Designing a minibinder against an RNA-binding S4 domain-containing protein

The target, an RNA-binding S4 domain-containing protein, had the sequence: MPHREHDAPTQARVDSWTWSVRLFKTRSAAAEACRGGHVRVNGATAKPAQPVRPGDEVRIRVGGTERIVIVERIVTKRVGAPIAAQCLIDRSPPPPPKELLAAMPRRDRGSGRPTKRERRETDRLLGRRDS

The starting binder, a miniprotein of 92 residues, had the sequence: SYAERAAEKAEKKVKRMKNPSTFDIVDAMVEYMPDGPFEEVYDMMQAEVDEDPSIKALRNVANILESAAKKESGEDAELLRLMAKVLRRLIQ

Predicted starting complex, target first:
């Protein structure tokens, strides 16, 4: 017997879809990220209204964190976390070093005399290794 | 305080909207709330206005915020209470 979700749309706006699958807290945040150039679909910067379809790659770079997902299923309403996980395939790289920094001593990975240059934009908690 | 500033910004944003839906109002309020610890609260708020676009749904959202505030302390509780007050002012 056909089920109602089999009539689901074959595409959605990237701002709507990324919000629906919980990649953004609000739809406004998703749209702003698109307008700021922080969202790419299949390698190209996406407008908020950019359609996405199953198989598309969506890449989000916000706050130094990168999320890379493959669209698996289109939903147009915000879904719970278990369902959201079914709507995408997560191909994100490991998180930035903040999780790795928590417990691991540093060998000489870019921290010889100077730390990695990416940290000079701020001397925040991550920049404290500028010894 | 952070809670007072967040609630003031949310109220100002909603008042500048042209004919906002109940969903638009809730979306704007969640934007000024913390990203992390209240995810279930945000889901409940959004579900209320997704299923029922009426003013009654906004009253239910205010009730959700007030109930969540009872489970928190400090600035988190204050933020939740102030956001509920914003909603109640907007629907009067």
């Amino acid at each position: 017997m056909p089920h109602r979700e089999h009539d689901a749309p074959t595409q959605a706006r990237v701002d709507s879809w990324t919000w629906s699958v919980r990649l953004f807290k609000t739809r406004s945040a998703a749209a702003e990220a698109c307008r700021g150039g922080h969202v790419r679909v299949n390698g190209a910067t996406a407008k908020p209204a950019q359609p996405v379809r199953p198989g598309d790659e969506v890449r989000i770079r916000v706050g130094g964190t990168e999320r890379i997902v493959i669209v698996e299923r289109i939903v147009t309403k915000r879904v719970g976390a278990p369902i959201a996980a079914q709507c995408l395939i997560d191909r994100s790289p490991p998180p930035p070093p903040k999780e790795l920094l928590a417990a691991m001593p540093r060998r000489d990975r870019g921290s010889g005399r100077p730390t990695k240059r990416e940290r000079r934009e701020t001397d925040r908690l991550l920049g404290r290794r500028d010894s | 305080s952070y809670a007072e500033r967040a609630a003031e910004k949310a109220e100002k944003k909603v008042k500048r909207m042209k004919n906002p839906s109940t969903f638009d109002i809730v979306d704007a309020m969640v934007e000024y709330m913390p990203d992390g610890p209240f995810e279930e609260v945000y889901d409940m708020m959004q579900a209320e206005v997704d299923e029922d676009p009426s003013i009654k749904a906004l009253r239910n959202v205010a009730n959700i915020l007030e109930s969540a505030a009872k489970k928190e302390s400090g600035e988190d509780a204050e933020l939740l209470r102030l956001m509920a007050k914003v909603l109640r002012r907007l629907i009067q």

The site on the target was rich in positive charge. Its helices contributed W19, R27, S28, E32 and R120, and its loops contributed R22, K25, T26, T76, K77 and R78. The starting binder met this surface with its second and third helices and the loop between them. All structures and binding outcomes here are predictions from modelling, and none was measured.

1. The mutation D27->L replaced an aspartate in the binder's second helix that packed against target T26 and hydrogen-bonded to target S28 and the backbone of target R27. Modelled with the target, the variant was seemingly a far weaker binder, and it was dropped. No reliable bound arrangement emerged. Leucine is close to aspartate in shape, but its side chain cannot accept hydrogen bonds, so it probably left the target's polar groups without a partner.

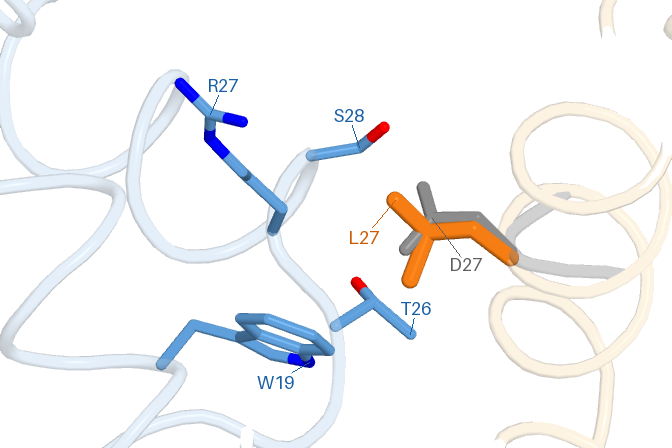
D27->L laid onto the earlier design's pose near target W19, T26, R27 and S28, with the old side chain in gray, the new one in orange and target residues in blue. Only one of the repeated predictions is pictured each time, with dashes for its possible hydrogen bonds; the text follows the consensus of the predictions, so the two can differ.

2. E39->D shortened a glutamate in the binder's third helix that lay against target R22 and formed a salt bridge with it. The variant was predicted to associate about as readily as the starting design, which was retained. The binder shifted, and D39 only grazed R22. Since the salt bridge disappeared at no evident cost, it probably contributed little.

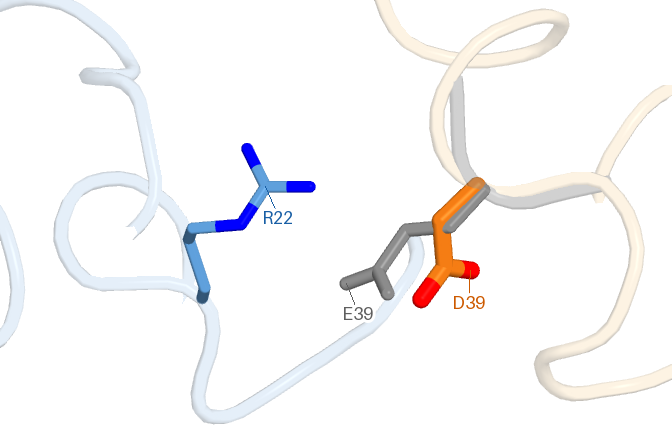
E39->D beside target R22, with the old binder laid onto the new pose.

3. E39->K reversed the charge of the same binder glutamate, the partner of target R22. The computed result was a large loss in affinity relative to the starting design, and the mutation was discarded. The model could not place this binder with confidence. A lysine facing an arginine on an already positive surface would plausibly be repelled, a more serious matter than merely giving up an attraction.

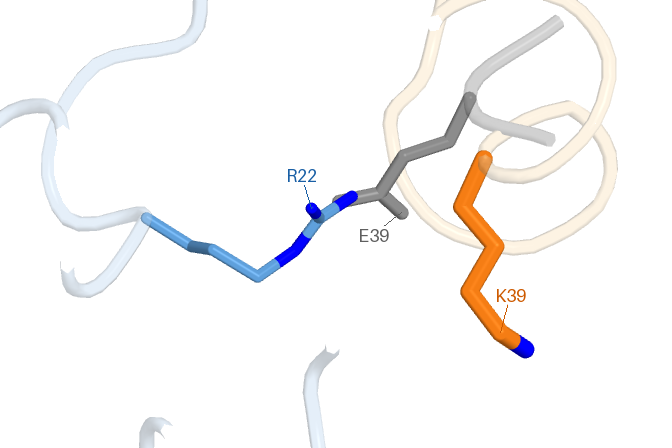
E39->K shown with target R22.

4. E39->T exchanged that glutamate, and its salt bridge to target R22, for a small, uncharged side chain. The mutation had a roughly neutral influence on predicted binding and was not adopted. T39 scarcely reached R22, and the binder settled differently. Binder Q46 gained hydrogen bonds to target W19 and the backbone of target K25, while binder F23 came away from W19. Binder D27 traded its bond to the backbone of target R27 for packing against target S28, and binder E31 moved clear of the like-charged target E32. These changes may have offset one another, but position 39 apparently did not require a negative charge.

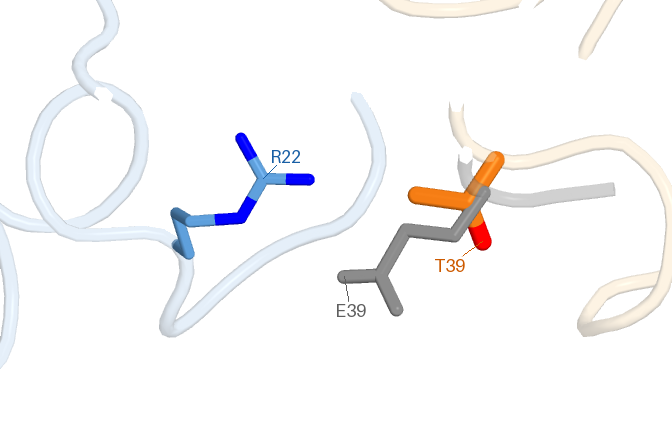
E39->T shown with target R22.

5. D43->G removed a side chain in the binder's third helix that formed salt bridges with target R22 and R78. According to the model, this likely diminished binding, so D43 stayed. The variant had no well-defined position on the target. The lost charge pairing could explain this, but glycine also tends to destabilize helices, and this design could not separate the two effects.

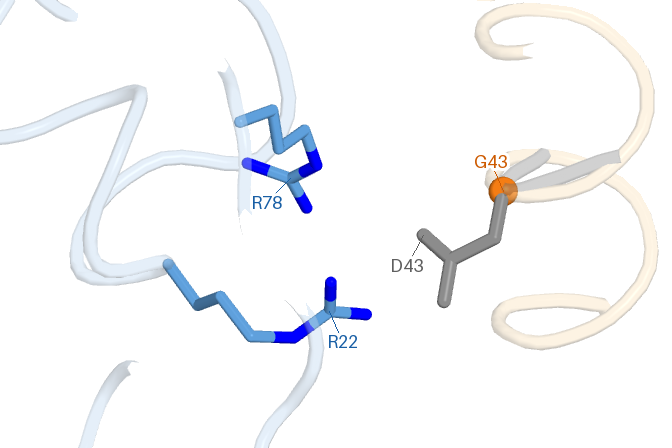
D43->G laid onto the earlier design's pose, with target R22 and R78.

6. E39->Y put an aromatic ring in place of the binder glutamate that paired with target R22. In the model, the variant appeared to be a weaker binder than the starting design and was set aside. Its placement on the target was uncertain. Because aspartate and threonine had been tolerated, the bulk of the ring was a likelier cause than the missing salt bridge.

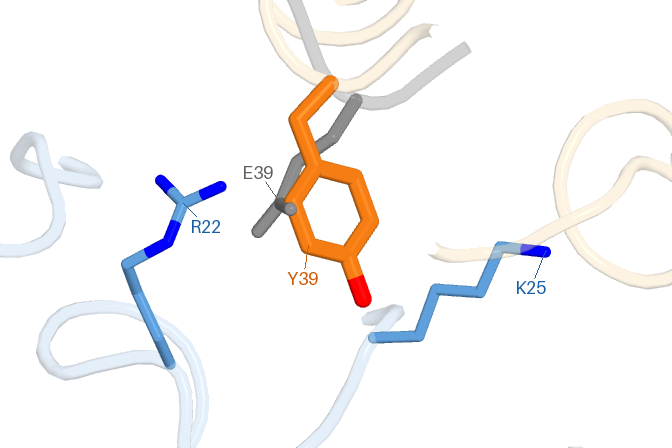
E39->Y shown with target R22 and K25.

7. D50->Q replaced an aspartate in the binder's third helix that made only glancing contact with target K77. The variant was predicted to associate more readily than the starting design and became the best design so far. The binder shifted, and Q50 formed a hydrogen bond to the backbone of target R78. Glutamine reaches farther than aspartate and can donate as well as accept hydrogen bonds. That probably served better here than a negative charge that was hardly engaged.

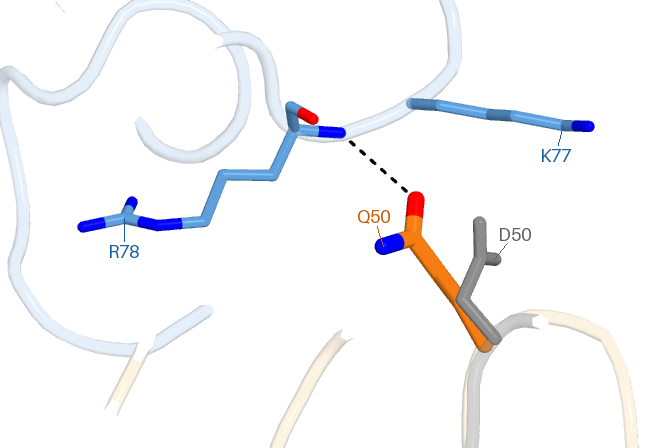
D50->Q shown with target K77 and R78.

8. With Q50 in place, D35->E lengthened an aspartate in the binder's connecting loop that formed a salt bridge with target K25. The model indicated a loss in affinity relative to the best design so far, and D35 was kept. E35 merely brushed K25. The charge was unchanged, which suggested that this pairing depended on the shorter side chain holding its carboxylate in the proper place.

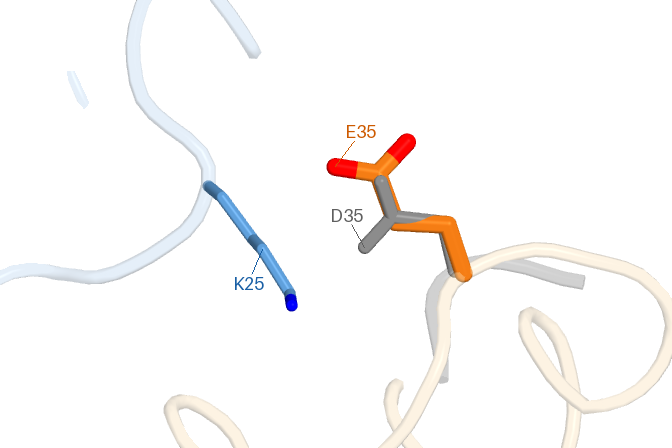
D35->E beside target K25, with the old binder laid onto the new pose.

9. Q46->Y replaced a glutamine in the binder's third helix that hydrogen-bonded to target R78. The mutation strongly favored binding in the prediction, and the variant, carrying D50->Q + Q46->Y, became the best design so far. Y46 packed against target W19 as the binder repositioned, and binder D27 gave up a hydrogen bond to target S28. Laying an aromatic ring against tryptophan can shield a broad nonpolar surface from water, which probably outweighed the polar contacts that were lost.

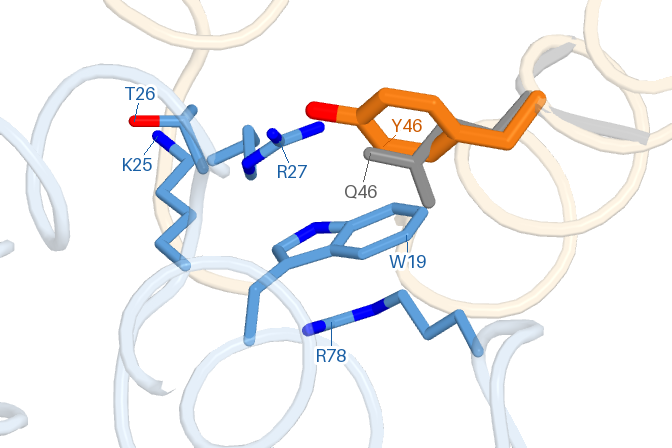
Q46->Y among target W19, K25, T26, R27 and R78, with the old binder laid onto the new pose.

10. F23->T removed a ring in the binder's second helix that rested against target W19 and R27. The modelling suggested that this likely diminished binding, and it was not carried forward. T23 hardly touched W19. In the shifted complex, binder K13 hydrogen-bonded to target S28 and binder Q50 to the backbone of target R78, while binder E51 no longer packed against target K77. Threonine was probably too small to cover the surface that phenylalanine had covered, and the added hydrogen bonds apparently did not compensate.

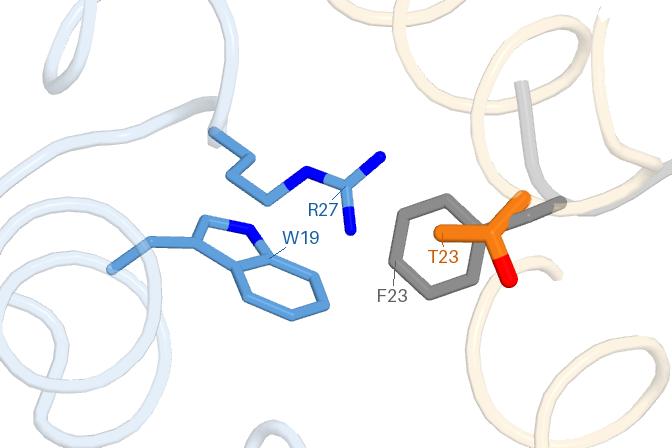
F23->T shown with target W19 and R27.

11. G36->A added a methyl group to a residue in the binder's connecting loop that had no consistent contact with the target. The modelled variant was seemingly a weaker binder than the best design so far, so glycine remained. A36 made no lasting contact either, but the binder moved and its E51 stopped packing against target K77. Direct contacts at position 36 did not explain the result. Glycine can adopt backbone angles that are unfavorable for alanine, and the loop may have relied on them.

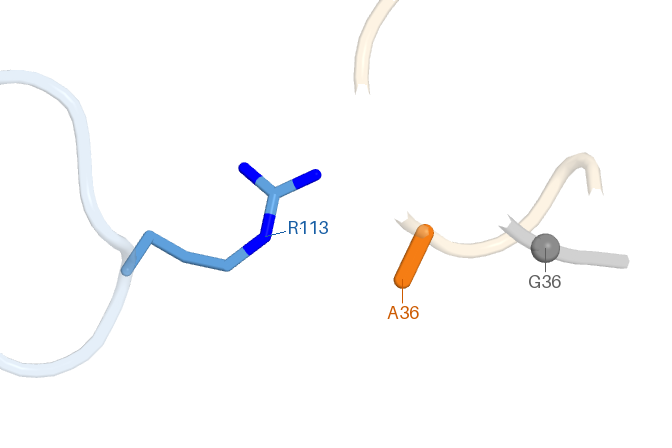
G36->A shown with target R113.

12. D35->Y substituted a large, neutral side chain for the binder aspartate that paired with target K25. The variant was computed to associate far less readily than the best design so far and was dropped. The binder was displaced, and Y35 made only marginal contact with target R22 and K25. The ring apparently found no packing to replace the salt bridge. Together with the glutamate variant, this suggested that both charge and length mattered at position 35.

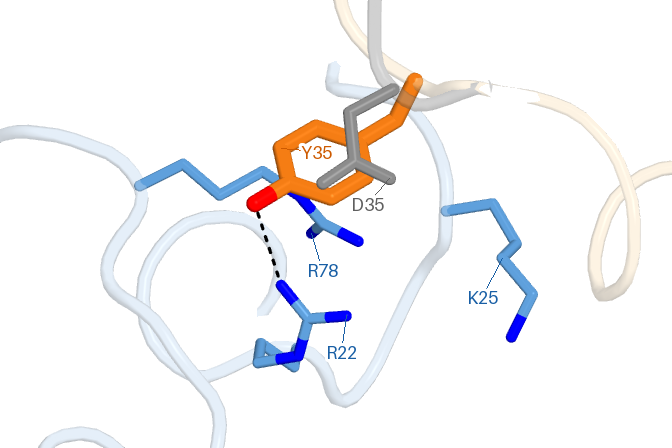
D35->Y near target R22, K25 and R78, with the old binder laid onto the new pose.

13. Y46->W enlarged the binder ring that packed against target W19. A loss in affinity was predicted relative to the best design so far, and tyrosine was retained. W46 packed against both W19 and target R78, and the binder shifted so that its D27 recovered a hydrogen bond to target S28. These added contacts did not account for the decline. The larger ring may have forced a less comfortable fit across the interface.

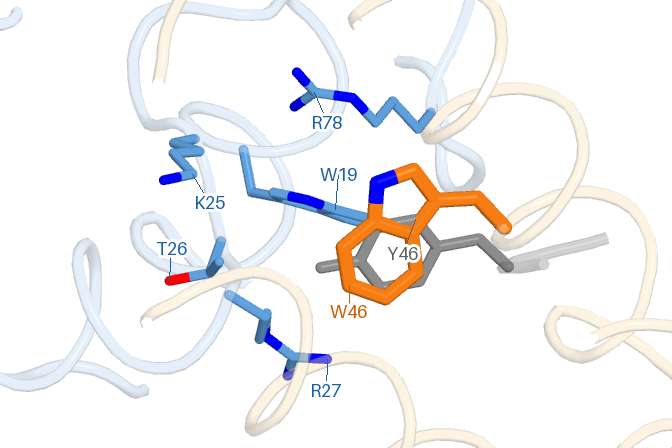
Y46->W among target W19, K25, T26, R27 and R78.

14. Y32->D replaced a tyrosine in the binder's second helix that made no persistent contact with the target. In the model, the mutation strongly disfavored binding, and it was discarded. No dependable complex was obtained, and there was no lost contact at this position to blame. The tyrosine may have supported the binder's own fold. Aspartate, which is small, charged and a poor helix former, would be unlikely to fill that role.

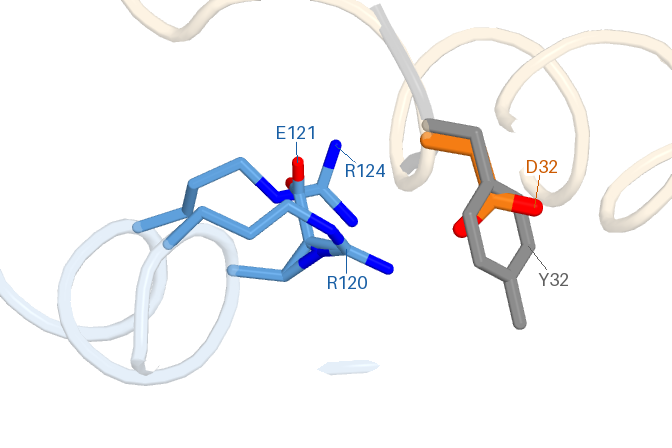
Y32->D laid onto the earlier design's pose, with target R120, E121 and R124.

15. F23->Y added a hydroxyl group to the binder ring that lay against target W19 and R27. By the model's account, this likely diminished binding by a wide margin, and F23 was kept. Y23 still packed against the same residues, although the binder shifted, so the contacts alone gave no explanation. One possibility was that the hydroxyl was crowded, or buried without a hydrogen-bonding partner. With the threonine result, this pointed to a preference for a large, wholly nonpolar side chain.

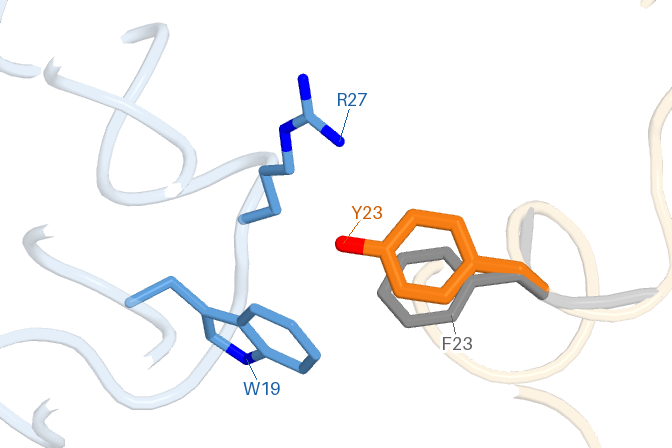
F23->Y beside target W19 and R27, with the old binder laid onto the new pose.

16. E31->K reversed the charge of a residue in the binder's second helix that only skimmed target K25, T26 and S28. The modelled variant seemed about equal as a binder to the best design so far and did not replace it. K31 formed a salt bridge with target E32, the binder shifted, and its D27 regained a hydrogen bond to target S28. Salt bridges at the edge of an interface compete with water and often add little. Any benefit may also have been offset by bringing positive charge toward a largely positive site.

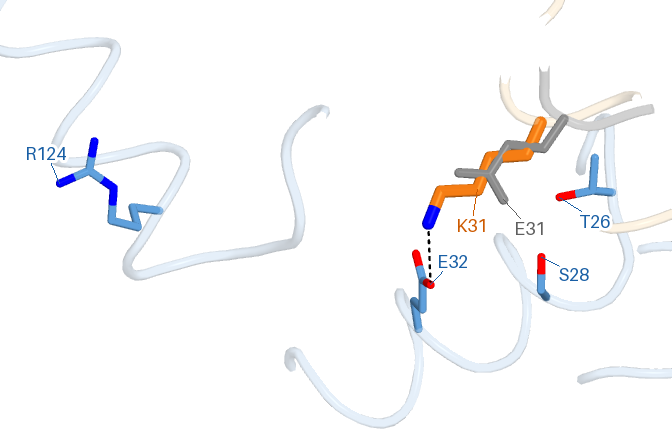
E31->K shown with target T26, S28, E32 and R124.

17. D27->A trimmed the binder aspartate that packed against target T26 and R27 and hydrogen-bonded to the backbone of target R27 and S28. The prediction was a large loss in affinity relative to the best design so far, and D27 stayed. As with leucine, the model found no convincing way to seat the binder. Since a small and a larger nonpolar side chain both fared poorly, the missing carboxylate was a likelier cause than size.

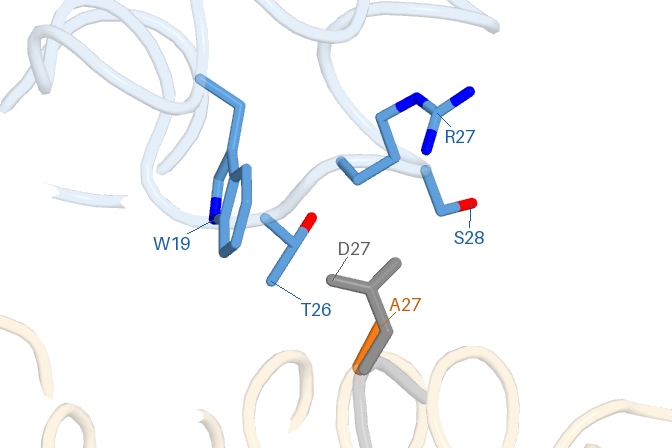
D27->A laid onto the earlier design's pose, with target W19, T26, R27 and S28.

The best design overall was design 9, which carried Q46->Y + D50->Q. It was predicted to bind far better than the starting design, and its interface was modelled with confidence. Its sequence was: SYAERAAEKAEKKVKRMKNPSTFDIVDAMVEYMPDGPFEEVYDMMYAEVQEDPSIKALRNVANILESAAKKESGEDAELLRLMAKVLRRLIQ

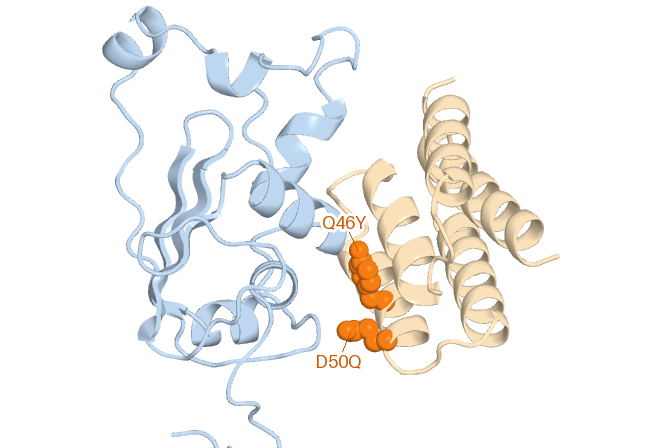
The whole final complex, with the target in pale blue, the binder in pale orange and the side chains that differ from the start as orange spheres.

The predictions favored a binder that combined close packing around target W19 with precisely placed polar groups. Binder F23 and Y46 both lay against that tryptophan, and the choice of ring mattered: phenylalanine was preferred to threonine or tyrosine at position 23, and tyrosine to glutamine or tryptophan at position 46. Glutamine was preferred to aspartate at binder position 50, where it packed against target W19 and K77 in the final complex.

Aspartate was favored at binder position 27 for the backbone of target R27 and S28, at 35 for target K25, and at 43 for target R22 and R78, although only glycine was compared at 43. Binder V30, M33 and Y42 also held target K25, and binder E51 paired with target K77, but these positions were never varied.

The predictions argued against nonpolar replacements for binder D27, longer or bulkier ones for D35, and lysine or tyrosine at position 39. They also favored keeping binder Y32 and G36, even though neither steadily touched the target. Binder position 31 tolerated either charge and position 39 tolerated aspartate or threonine, so a salt bridge was not in itself a sign of better predicted binding.